An isoleucine on a surface strand sits in the middle of this site, with a tyrosine nearby and acidic side chains to one side. The target is a cadherin domain of human Cadherin-19, and the binder is a helical miniprotein of 87 residues. Nothing here is measured in a lab: every structure and outcome is a computed prediction.

Target sequence: GWVWNQFFVPEEMNTTSHHIGQLRSDLDNGNNSFQYKLLGAGAGSTFIIDERTGDIYAIQKLDREERSLYILRAQVIDIATGRAVEPESEFVIKVSDINDNEPKF

Starting binder sequence: SDDEFLDDELLKNFKGKDRKAIKRILRRLLRKAKKKGKLEEFKKVARQLVKKVKDAKLFLNIAQFFLEMIGKDAEKALRLIRTVIRN

That isoleucine is the target's Ile48. From helix 4, the binder's Phe65 lies against it and against target Thr16, Tyr57 and Ile59. From helix 5, Leu80 and Val84 also meet Ile48, while Lys76 and Arg79 form salt bridges with target Asp50. Each candidate is compared with the parent sequence, meaning the best design so far.

The first candidate, carrying T83I and R86Y in helix 5, looks like a worse binder than the parent sequence in the prediction. Binder Thr83 only grazes target Ile49, while Arg86 forms a salt bridge with target Glu51. The candidate cannot be placed reliably on the target. Losing the charge pair may matter, but the two substitutions cannot be separated.

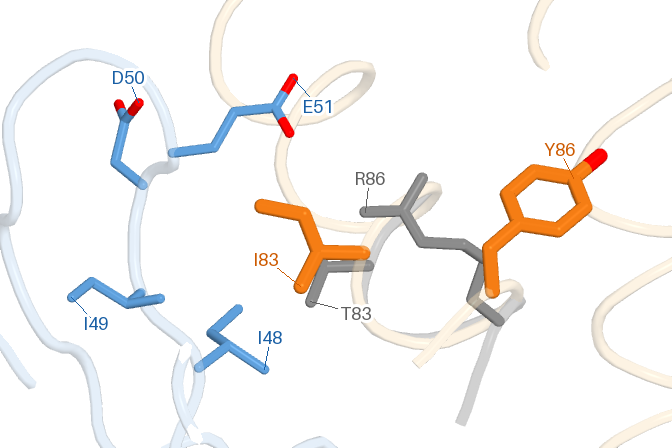
T83I and R86Y beside target Ile48, Ile49, Asp50 and Glu51, with old side chains gray, new ones orange and target residues blue. These views use one predicted model apiece and draw its polar contacts as dashes; the text follows the consensus of the predictions, so the two can differ.

Applied to the parent sequence, T83F is predicted to favor binding. Where threonine skims Ile49, phenylalanine rests against target Leu38, Ala43, Gly44, Ile48, Ile49 and Glu51. The ring probably fills a largely nonpolar hollow that threonine leaves open. Binder Leu80 also gains Ile49, although Val84 eases off Ile48 and Lys76 loses a hydrogen bond to Tyr57. T83F joins the parent sequence.

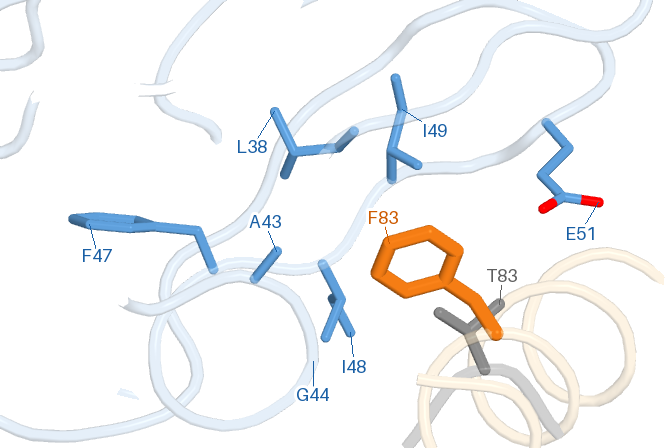
T83F among target Leu38, Ala43, Gly44, Ile48, Ile49 and Glu51.

For E68D with R79M, the computed verdict is strongly destabilizing for binding. In the parent, binder Glu68 touches target Thr16, and Arg79 lies along Arg52 while pairing with Asp50. Aspartate has a shorter reach and methionine has no charge, so either could contribute. No dependable complex emerges, and the parent stays.

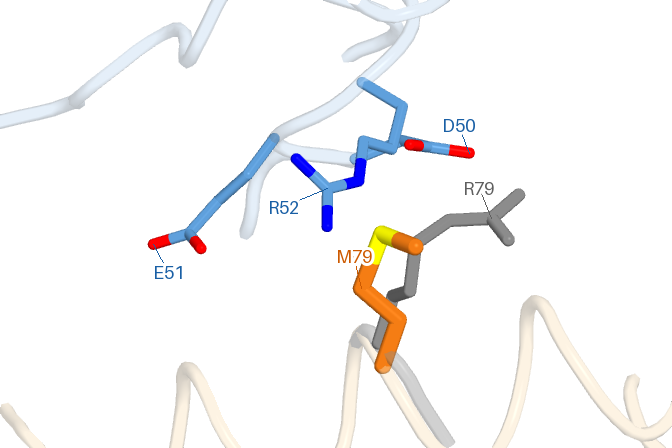
R79M near target Asp50, Glu51 and Arg52.

Against the parent sequence, F65T with E68T in helix 4 is predicted to be worse. Binder Phe65 covers target Ile48, Tyr57 and Ile59, whereas Thr65 meets only Ser17. Thr68 loses Thr16 and finds no steady partner. The shorter side chains appear to leave this surface uncovered.

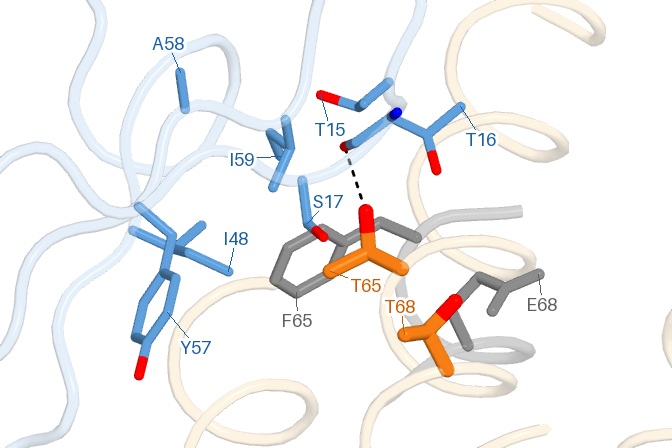
F65T and E68T facing target Thr16, Ser17, Ile48, Tyr57 and Ile59.

The F65N and K76N variant looks like a far worse binder in the model, with no trustworthy placement. It removes both the ring over target Ile48 and the lysine that pairs with target Asp50 and Asp55. Small, neutral asparagine is unlikely to do either job.

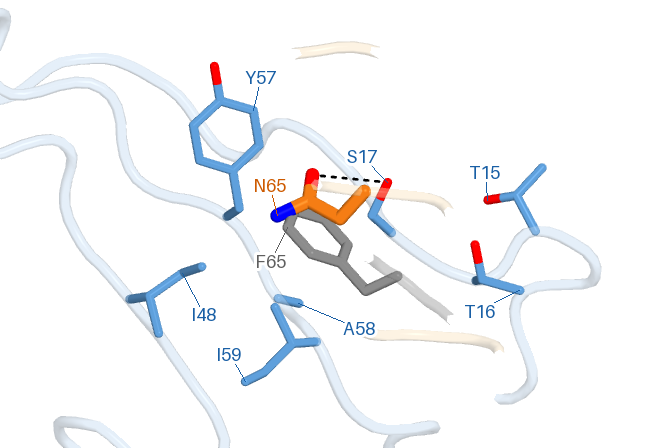
F65N beside target Ile48, Tyr57 and Ile59.

Together, F66V and F83E are expected to disfavor binding. Binder Phe66 touches target Ile48, and valine loses that contact. Glu83 keeps only Ile49 from the ring's partners and brings a negative charge close to target Glu51. Lost nonpolar contact and repulsion plausibly outweigh the new contacts of Val84 with Ile48 and Asn87 with Gly44.

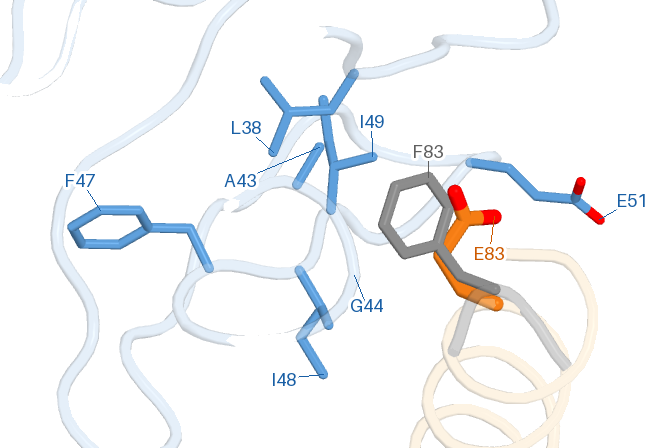
F83E near target Leu38, Ile48, Ile49 and Glu51.

F65I alone is computed to be strongly destabilizing for binding. The phenylalanine's contacts with target Ile48, Tyr57 and Ile59 give way to an uncertain arrangement. Isoleucine is also hydrophobic, so the result suggests that shape matters here: a branched chain does not stand in for a flat ring.

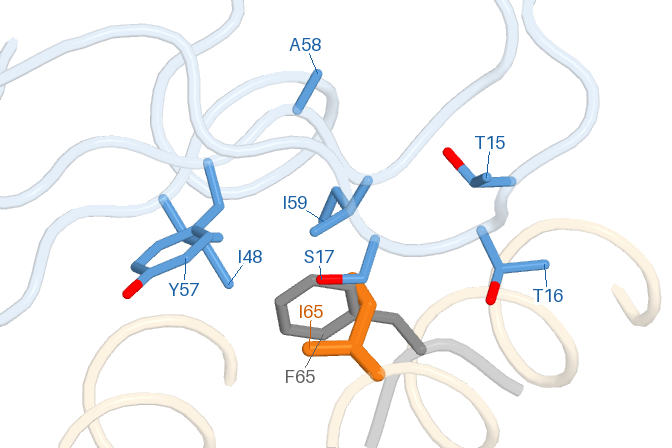
F65I opposite target Ile48, Tyr57 and Ile59.

Compared with the parent sequence, F65N with E68H comes out far worse in the prediction. The binder gives up the same ring, along with the glutamate that meets target Thr16, and cannot be docked with confidence. Since replacing Phe65 can do this much harm alone, little can be concluded about histidine.

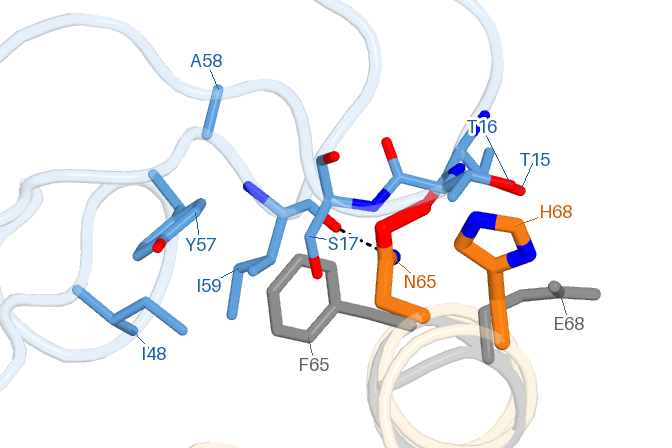
F65N and E68H beside target Thr16, Ile48, Tyr57 and Ile59.

The E68N and F83T variant looks like a weaker binder in the model. Asn68 just brushes target Thr16, and Thr83 returns to grazing Ile49. Binder Phe66 and Leu80 also lose their contacts with Ile48 and Ile49, respectively. This reverses the earlier T83F substitution, so vacating the hollow probably explains at least part of the decline.

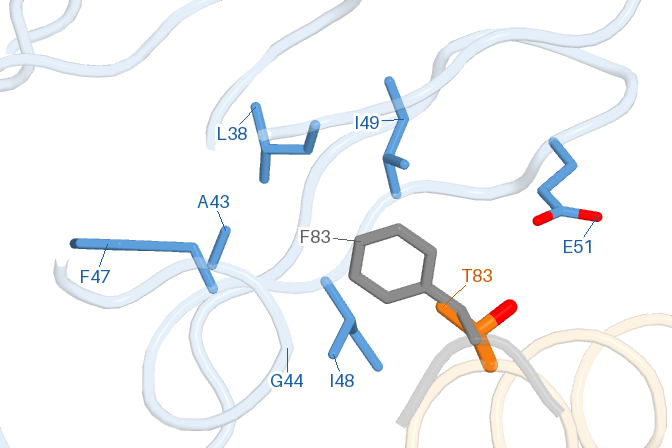
F83T among target Leu38, Ala43, Gly44, Ile48 and Ile49.

Applied to the parent sequence, F65W is predicted to disfavor binding. Tryptophan keeps target Ile48, Tyr57 and Ile59 and adds Thr16, while binder Glu68 gains a hydrogen bond to Thr16 and Ile62 slips off Ile59. These contacts do not clearly explain the result, though the larger ring may fit less comfortably.

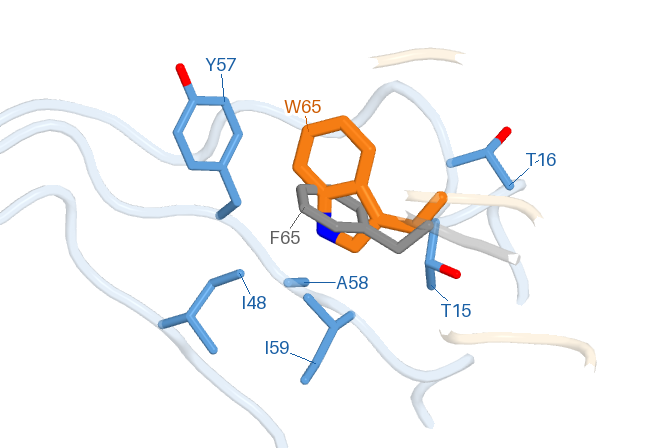
F65W against target Thr16, Ile48, Tyr57 and Ile59.

For F65Y with F83M, the modelled verdict is strongly destabilizing. Both phenylalanines flanking target Ile48 are replaced, and no reliable binding arrangement remains. Tyrosine adds a hydroxyl that could be costly to bury, and methionine trades a rigid ring for a flexible chain. Their separate effects are unknown.

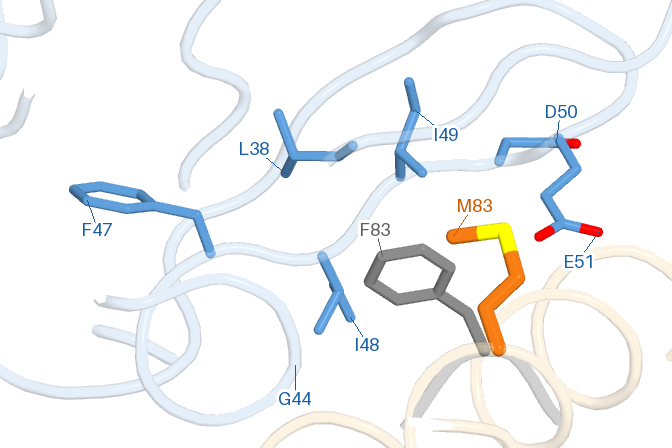
F83M, laid onto the parent's pose, near target Leu38, Gly44, Ile48, Ile49 and Glu51.

Relative to the parent sequence, N87F at the binder's tail is computed to be worse. Asparagine lightly touches target Leu38, Ala43 and Gly44, while phenylalanine lies against Leu39, Ala43 and Gly44. Binder Phe65 and Glu68 also gain contacts with Ser17. The contacts give no clear reason for the decline.

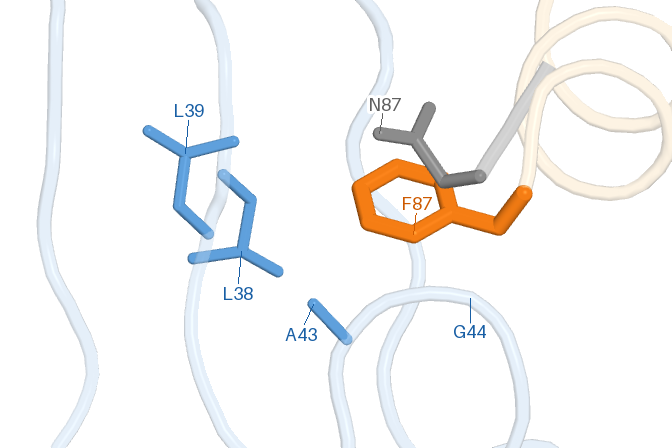
N87F near target Leu38, Leu39, Ala43 and Gly44.

The N87V variant looks like neither a better nor a worse binder in the prediction. Valine settles against target Ala43 and Gly44 more closely than asparagine, and binder Leu58 and Phe65 pick up Ser45 and Ser17, respectively. Extra nonpolar contact at this edge seems to offer little, and the parent keeps Asn87.

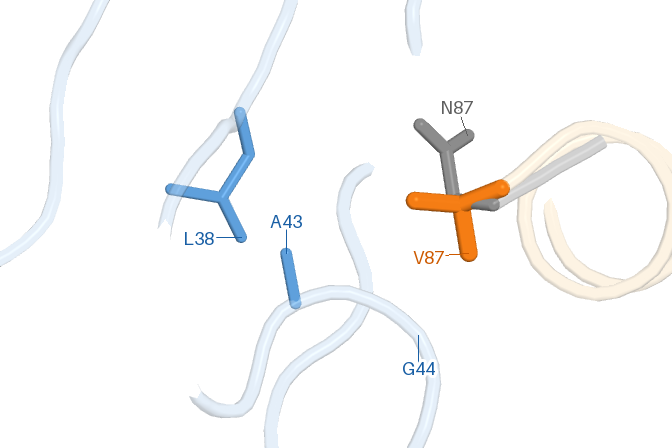
N87V beside target Leu38, Ala43 and Gly44.

On its own, F83H is predicted to disfavor binding strongly. The phenylalanine's seat among target Leu38, Ile48 and Ile49 is lost, and the model finds no convincing complex. Histidine is aromatic but smaller and more polar, which suggests the hollow needs nonpolar bulk as well as flatness.

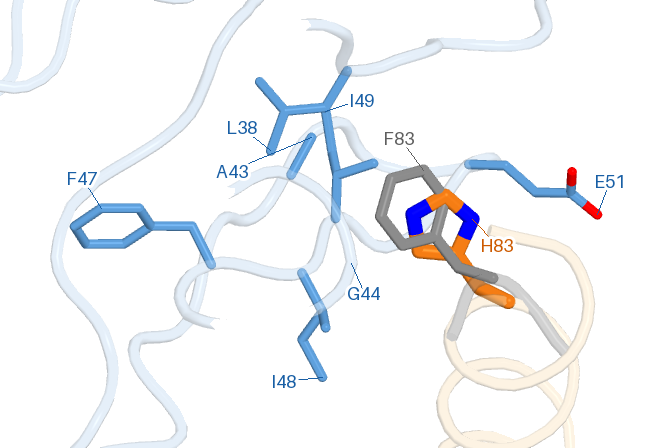
F83H among target Leu38, Ala43, Gly44, Ile48 and Ile49.

For L58R with V84M, the computed verdict is stabilizing for binding. In helix 4, Leu58 merely leans on target Gln60, whereas arginine hydrogen bonds to Gln60 and the backbone of Ser45. In helix 5, methionine reaches Ile48 and Ile59, which valine only skims, although binder Ile62 loses Ile59. Both substitutions seem suited to their surroundings, and neither can be credited alone. Both enter the parent sequence.

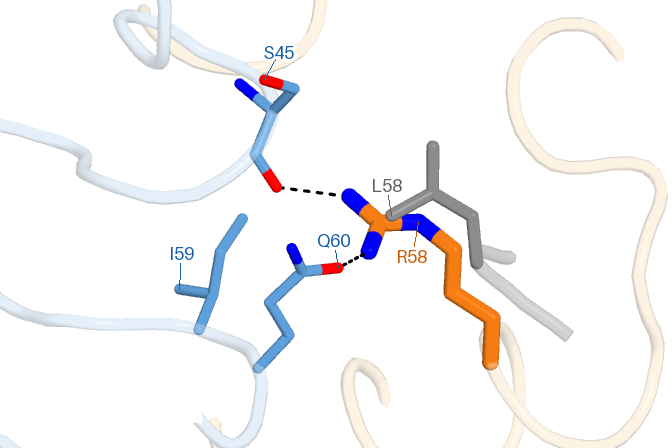
L58R near target Ser45, Ile59 and Gln60.

Against this new parent sequence, I62T with L67N in helix 4 is predicted to be better. Ile62 hardly reaches target Ile59, while threonine hydrogen bonds to Gln60. Binder Arg58 and Asn61 also gain hydrogen bonds to Gln60, and Phe83 loses Ala43. Position 67 has no steady target contact before or after. The polar network is a plausible cause, though an indirect effect of Asn67 remains possible. Both substitutions are kept.

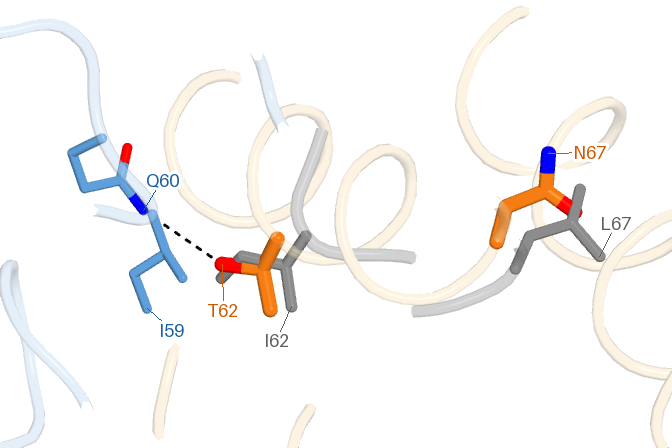
I62T and L67N, with target Ile59 and Gln60.

The best design overall carries L58R, I62T, L67N, T83F and V84M. Its interface is modelled with confidence, and it is predicted to bind far better than the starting design.

Final binder sequence: SDDEFLDDELLKNFKGKDRKAIKRILRRLLRKAKKKGKLEEFKKVARQLVKKVKDAKRFLNTAQFFNEMIGKDAEKALRLIRFMIRN

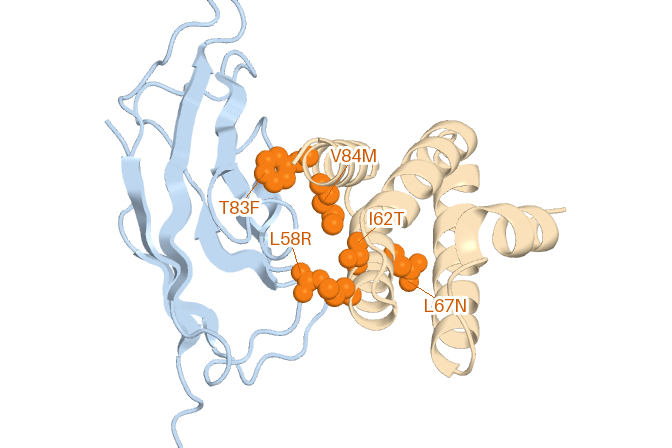
The final complex, with the target pale blue, the binder pale orange and side chains that differ from the start as orange spheres.

The predictions favor a nonpolar core around target Ile48, carried by phenylalanines at binder positions 65 and 83. Phe65 covers the Tyr57 and Ile59 side, and Phe83 fills the hollow toward Leu38 and Ile49. Binder Phe66, Met69, Leu80 and Met84 complete this layer.

Around the core, the favored design matches the target's polar groups. Positive side chains at binder positions 76, 79 and 86 face Asp50, Asp55 and Glu51, and Glu68 hydrogen bonds to Thr16. At the other rim, Arg58, Asn61 and Thr62 hydrogen bond to Gln60, with Arg58 also reaching Ser45 and Thr46. Support for these polar positions comes only from paired substitutions and modelled contacts.

The predictions argue against replacing either key phenylalanine, even with another aromatic residue. They also caution against removing the positive charges, placing an acid near target Glu51, or adding a bulky ring at binder position 87.